# Side-chain replacements in a nanobody against cytochrome b

## The starting design

The target is cytochrome b from the Rhizobium/Agrobacterium group, possibly a single domain of it, and the binder is a 121-residue nanobody. Numbering runs sequentially along each chain, without an antibody scheme.

Target sequence: METVVYGFQISPDFDDEFVFAATQERCQEECVQHRNDILTSSDQYGAHNPLGAMAIYRFTLKSLSTNELLTVLNDEHLDLLKNAVVERKLVAVVAE

Starting nanobody: EVQLVESGGGLVQPGGSLRLSCAASGSISGLRAMAWYRQAPGKGRELVAGISRRGSIKYADSVKGRFTISRDNAKNTLYLQMNSLRPEDTAVYYCAFWILGPESRTLKVYWGQGTLVTVSS

Folding the sequences together gives this model.
């Protein structure tokens, strides 16, 4: 059984860190909120130095075995969750 | 809340070295990524180096082979070892931490105050 979640890039500068949501709509809303936090937390961004685009991906995950779940629950690294991804599909880009 | 304190900037001759540190105050959970950015006078901000929660590292092309980013998870401290410094490395260097609040479930970025690095004869 496959599970679908949506993740937004936490910054244009990281391609392996996401914050996840259950729907694309909610994921995009949270991405917009975080972009606003970046833009208001520093005066470095503006028309002359725009914040780059941040991707929204649809992640399809395989079912985890009991051993895989225990590793995720007991490990501070999320490497097994990354390995559970069978497909990562770009579905939107947030630029503003 | 979380405050980032940078140190290690200064004046150095071309070919010299500096080591920047960025220490986070307080207890941190939910740390997702850390990075060094720089901004030279009259120029836009650029990524220098970043390290993700998973330990994946990225460098700007202009600093590869010369700069090394590292972290001390126990101290919530980010480092940048800068070797073979050039005049074009002159900039204010800022650290940034991305933190996902465990109760708020809100992702936030925190910036340091900046530390000036000047590379000049």

All structures here are computed, so every effect on binding is a prediction, not a measurement.

The nanobody's CDR1 and CDR2 meet a target loop that carries F14 and the acidic D13, D16 and E17. CDR3 lies against target I10 and the helix bearing H34, D37 and I38, while framework residues reach D13 and the stretch from S41 to Y45. Each mutant is compared with the parent sequence, the best design so far.

## A to M at position 33, L to E at position 100

Adding M33 and E100 should make binding no different, so the parent sequence stays. In CDR1, A33 touches only target F14, whereas methionine also reaches I10 and E17. Binder S52 and R53 lose polar bonds to target D16 and E17, which may offset that packing. L100 only grazes the target, and E100 makes no lasting contact.

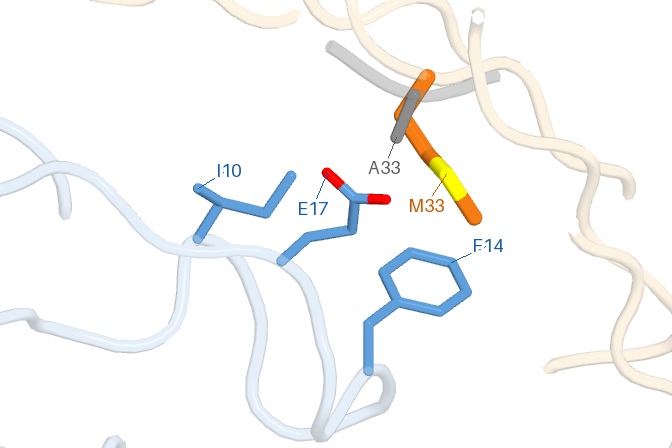
A to M at position 33 beside target I10, F14 and E17, with the old side chain gray, the new one orange and target residues blue. Throughout, dashed lines are the polar contacts of just the one model drawn; the text counts only contacts that most of the models share.

## R to K at position 54, W to L at position 98

Predicted engagement of the target wanes with K54 and L98, and neither is kept. In CDR2, lysine preserves the hydrogen bond to the target's D16 backbone and trades a salt bridge with E17 for one with D79. In CDR3, W98 hydrogen-bonds to target H34 and the I10 backbone while packing against I10, S11 and F14. Leucine retains only the I10 packing, making it the likelier cause.

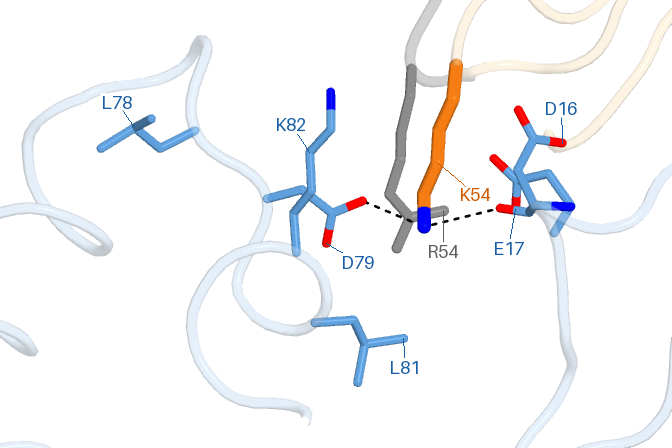
R to K at position 54, near target D16, E17 and D79.

## R to Q at position 32, A to P at position 33

Relative to the parent sequence, Q32 and P33 make a poorer predicted binder and are dropped. Proline reaches target I10, F14 and E17, as methionine does. Glutamine, however, loses the hydrogen bond from R32 to the target's F18 backbone, perhaps because it is too short.

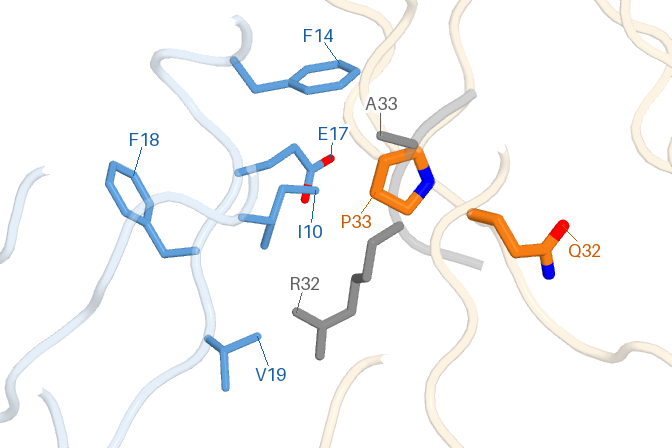
R to Q at position 32 and A to P at position 33, with target I10, F14, E17 and F18.

## R to G at position 32, I to F at position 51

The G32/F51 mutant has far lower predicted affinity and is discarded. Glycine removes the side chain that bonds to target F18, and phenylalanine adds bulk at a CDR2 position that barely meets F14. The complex cannot be modeled with confidence, so contacts cannot settle the cause.

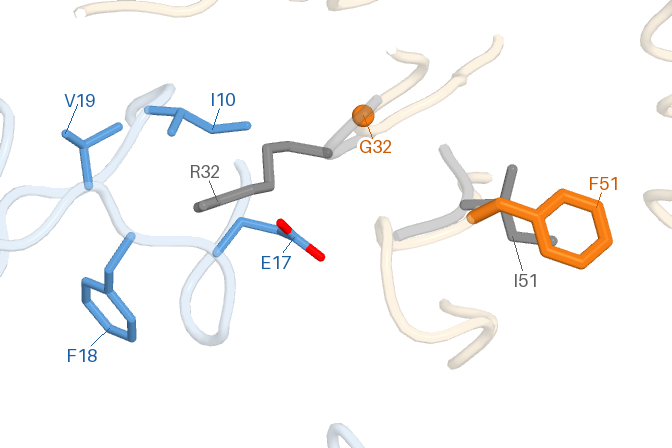
R to G at position 32 and I to F at position 51, with target I10, E17, F18 and V19.

## W to F at position 98, L to F at position 107

Introducing F98 and F107 should weaken binding, and the parent sequence stands. F98 still packs against target S11 and F14 but lacks tryptophan's ring NH, and both hydrogen bonds disappear. Further along CDR3, F107 gains target I38 but gives up leucine's contacts with F8 and V19 and its backbone bond to H34. Either replacement could be responsible.

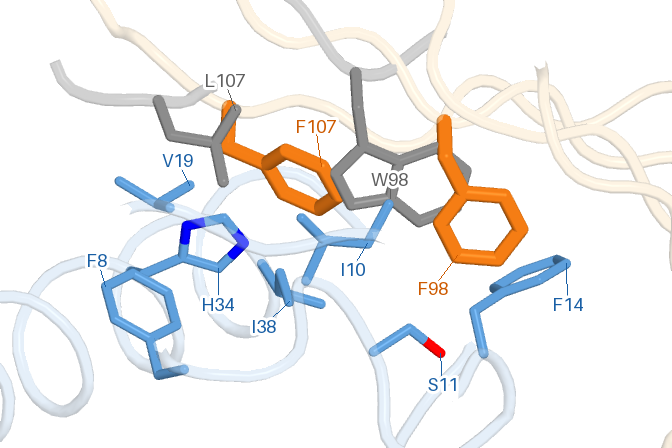
W to F at position 98 and L to F at position 107, among target I10, S11, F14, H34 and I38.

## A to I at position 33, S to V at position 56

Engagement is predicted to intensify with I33 and V56, and this mutant becomes the parent sequence. Isoleucine extends alanine's F14 contact to target I10 and E17. In CDR2, valine rests against target D16, which serine hardly reaches. Binder R32 also gains I10 packing and a salt bridge with E17. Since methionine and proline reach the same three residues without a net benefit, filling that space does not alone explain the gain.

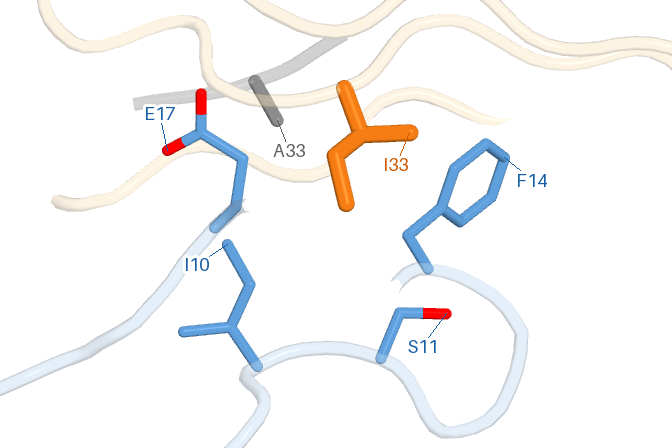
A to I at position 33, against target I10, F14 and E17.

## W to L at position 98, L to Y at position 107

Against the new parent sequence, L98 and Y107 give a poorer predicted binder and are set aside. Leucine loses the bond to the target's I10 backbone and only brushes S11. Tyrosine keeps target H34 but loses I10. Both positions thus let go of I10, a plausible reason for the decline.

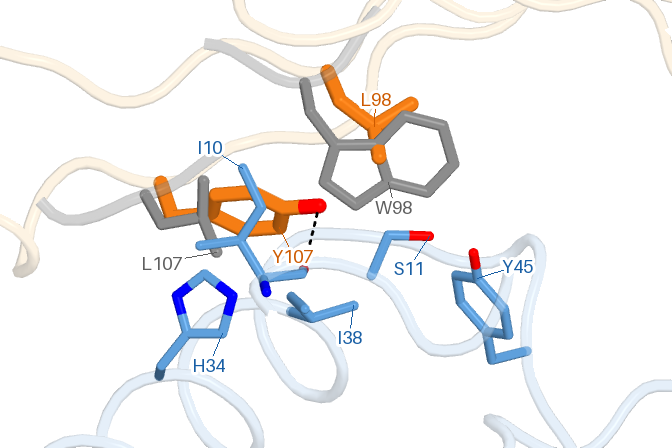
W to L at position 98 and L to Y at position 107, near target I10, S11 and H34.

## K to R at position 58, L to I at position 107

Predicted affinity is similar for the R58/I107 mutant, which is not carried forward. In CDR2, arginine repeats lysine's hydrogen bond to the target's D13 backbone. Isoleucine holds target I10 and H34, as leucine does, and adds V19. Both replacements conserve the existing chemistry.

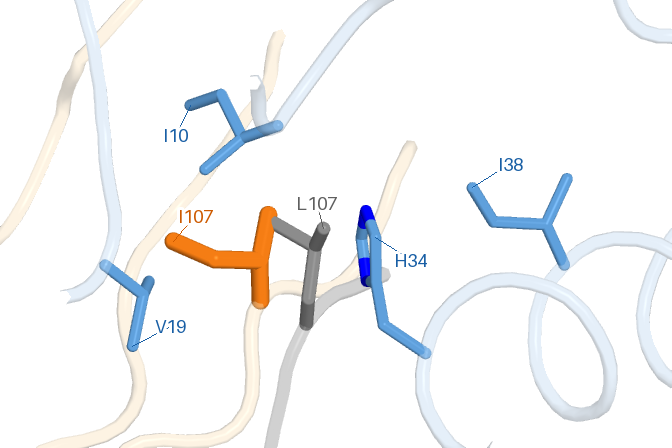
L to I at position 107, with target I10, V19, H34 and I38.

## G to K at position 50, S to N at position 104

Adding K50 and N104 should loosen binding, so both are left behind. In CDR2, G50 barely meets target F14, while lysine packs against it, bonds to S11 and forms a salt bridge with D13. But the pose shifts, and binder Y37 loses target D13 while A35 loses F14. The new contacts seem to come at the expense of established ones. Neither residue at 104 engages the target steadily.

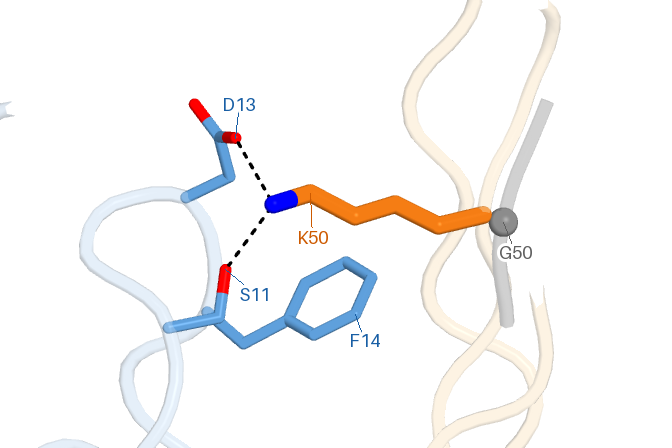
G to K at position 50 near target S11, D13 and F14, with the old binder laid onto the new pose.

## R to P at position 32, R to Y at position 105

Modeled engagement falls sharply with P32 and Y105, and the parent sequence remains. Proline forfeits all of R32's contacts with target I10, E17 and F18. In CDR3, tyrosine gives up a salt bridge with target E30 and only skims V19. The pose shifts, and framework bonds to target Q44 and N49 break. Losing two cations opposite acidic residues probably contributes.

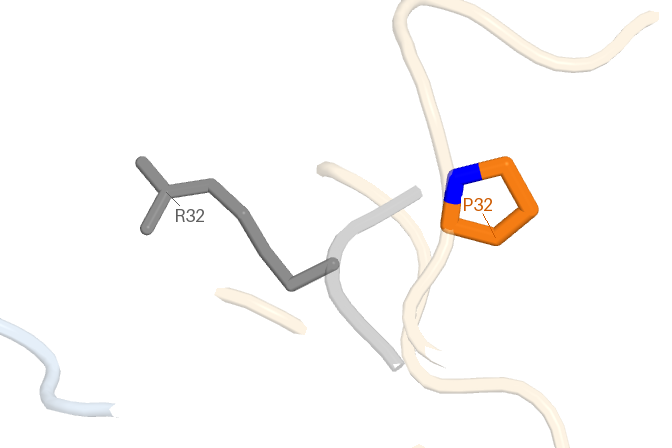
R to P at position 32, with the old binder laid onto the new pose and no target residue near enough to draw.

## I to L at position 33, G to Y at position 50

Relative to the parent sequence, L33 and Y50 make an equivalent predicted binder and are not adopted. Leucine keeps target F14 and E17 but loses I10, while tyrosine adds packing against F14. In the shifted pose, binder R32 loses its salt bridge with target E17 and K58 gains one with D16. The gains and losses may cancel.

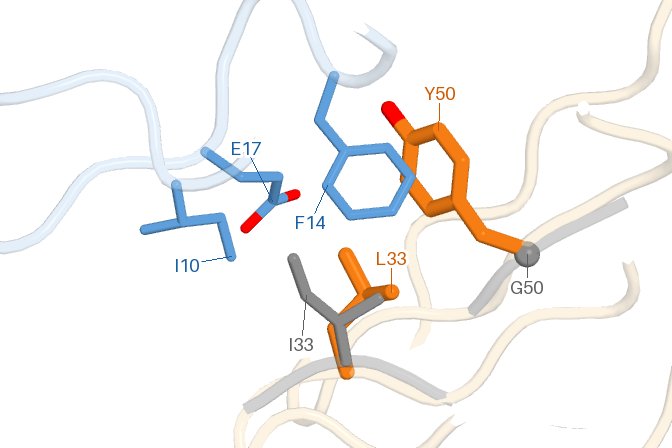
I to L at position 33 and G to Y at position 50, near target I10, F14 and E17, with the old binder laid onto the new pose.

## R to G at position 54, T to R at position 106

The G54/R106 mutant has higher predicted affinity and becomes the parent sequence. Glycine surrenders R54's bond to the target's D16 backbone and its salt bridges with E17 and D79. In CDR3, T106 scarcely touches target H34, whereas arginine forms a salt bridge with D37. A cation may be more useful facing this helix than near E17, which binder R32 and R53 already serve, though neither replacement is tested alone.

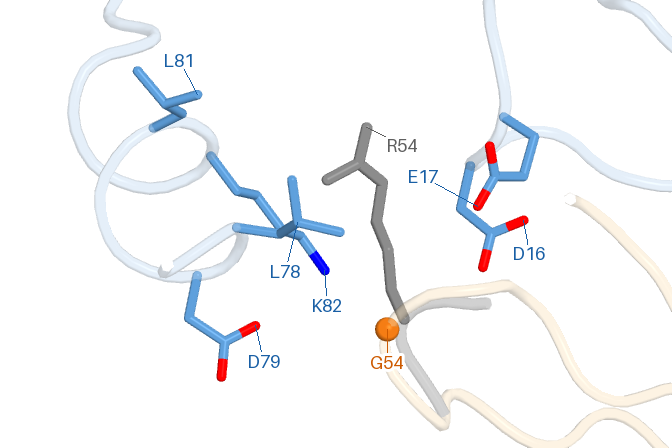
R to G at position 54, near target D16, E17, L78 and D79.

## R to K at position 32, L to S at position 100

Adding K32 and S100 should make binding much weaker, and both are dropped. Lysine retains target I10 and the F18 backbone bond but loses arginine's packing and salt bridge with E17. Position 100 makes no steady contact either way. Charge alone may not substitute for arginine's broad guanidinium group, although serine could also alter the CDR3 conformation.

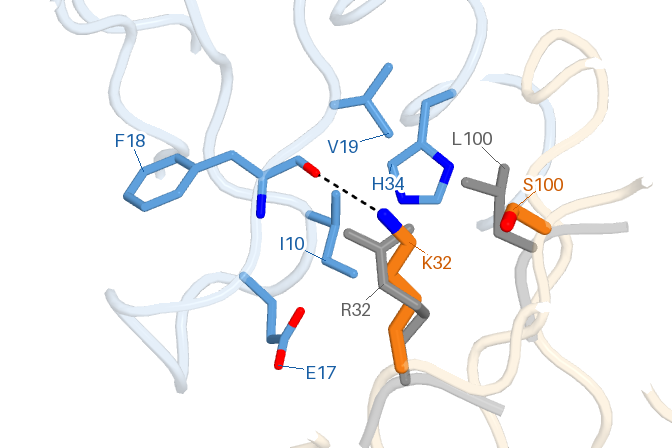
R to K at position 32 and L to S at position 100, with target I10, E17, F18, V19 and H34.

## G to V at position 50, R to S at position 105

Predicted engagement declines with V50 and S105, leaving the parent sequence in place. Valine packs against target F14, but binder A35 and L47 lose that ring and S52 loses its bond to D16. As with lysine, a side chain here seems to displace other contacts. R105 has no steady partner in this parent sequence, and S105 gains a backbone bond to target H34.

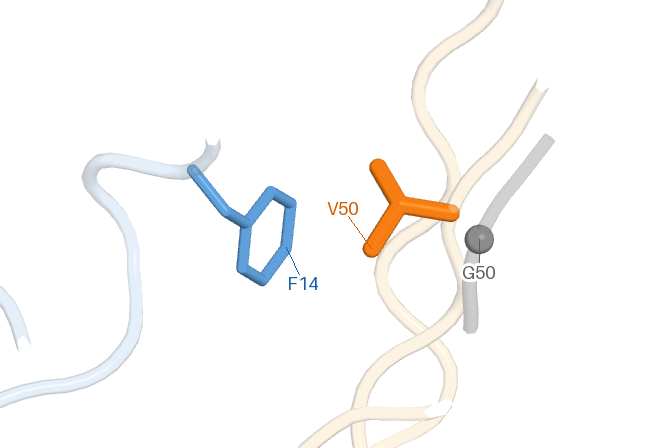
G to V at position 50, next to target F14.

## L to V at position 107, V to L at position 109

Compared with the parent sequence, V107 and L109 make a better predicted binder, and both are carried forward. The smaller valine keeps target I10 and H34 and adds a backbone bond to H34. The longer leucine keeps target I38 and reaches Y45. Binder R106 switches its salt bridge from target D37 to E30. Together the replacements may seat CDR3 more snugly along the helix.

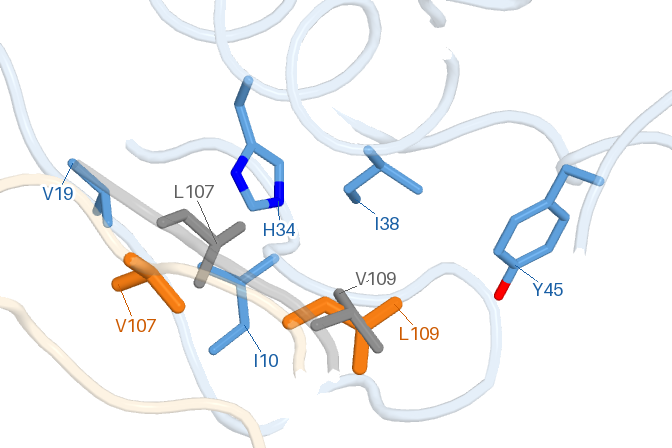
L to V at position 107 and V to L at position 109, with target I10, H34, I38 and Y45.

## R to L at position 106, V to H at position 107

Predicted affinity is lower for the L106/H107 mutant, which is not kept. Leucine loses arginine's salt bridge with target E30 and its packing against Q33. Histidine touches only target H34, giving up I10 and the backbone bond. Binder W98 also loses its bond to I10. The lost charge and the bulkier ring are both plausible causes.

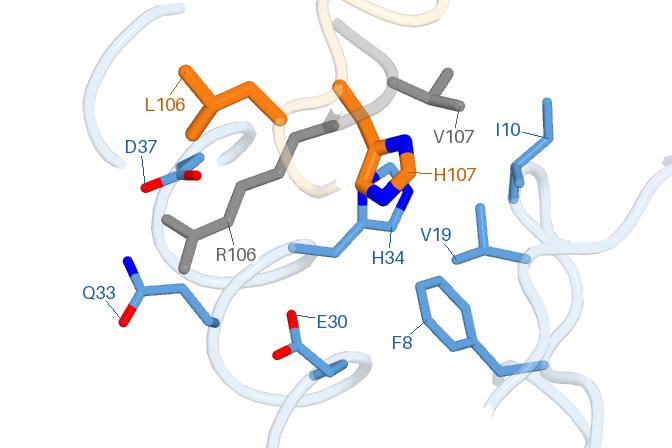
R to L at position 106 and V to H at position 107, near target I10, E30, Q33 and H34.

## L to I at position 31, R to S at position 53

Adding I31 and S53 should leave binding about the same, so the parent sequence is retained. Neither CDR1 residue at 31 holds the target. In CDR2, serine loses R53's salt bridge with target E17 and its packing against L78, but keeps the backbone bond to E17 and adds another hydrogen bond to it. That may compensate for the charge.

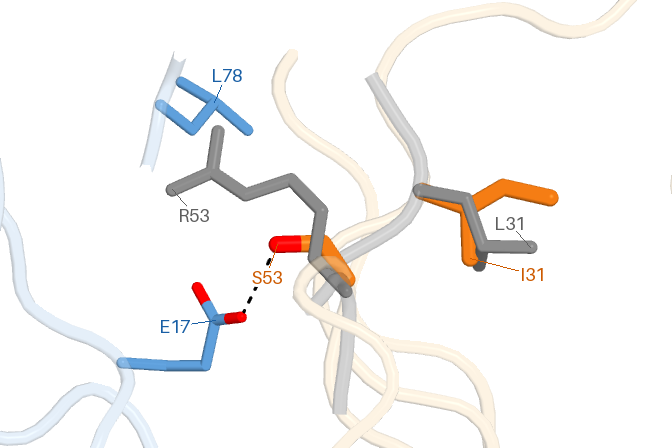
R to S at position 53 and L to I at position 31, with target E17 and L78.

## The final design and what the target favors

The best design carries I33, G54, V56, R106, V107 and L109. Its modeled interface is confident, and it is predicted to bind far better than the start.

Final nanobody: EVQLVESGGGLVQPGGSLRLSCAASGSISGLRIMAWYRQAPGKGRELVAGISRGGVIKYADSVKGRFTISRDNAKNTLYLQMNSLRPEDTAVYYCAFWILGPESRRVKLYWGQGTLVTVSS

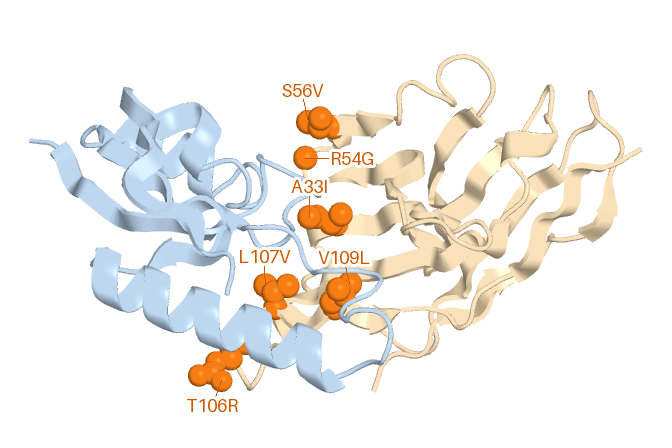
The final complex, with the target pale blue, the binder pale orange and side chains that differ from the start as orange spheres.

All replacements come in pairs, so preferences at single positions are inferences. The predictions favor arginine at binder position 32, spanning target I10, E17 and F18, and tryptophan at 98, bonded to the I10 backbone. Every mutant that replaces either fares worse.

They also favor aliphatic packing: isoleucine at 33 against target I10 and F14, valine at 107 against I10 and H34, and leucine at 109 against I38 and Y45. Arginine at 106 suits the acidic helix, whereas charge at 53 and 54 appears dispensable. Framework Y37 and L47 cover target D13 and F14, while Q39, R45 and W111 hold the loop containing Q44, Y45 and N49.

The predictions argue against aromatic rings at 107 and give no reason to enlarge G50, where added side chains make new contacts but disturb existing ones.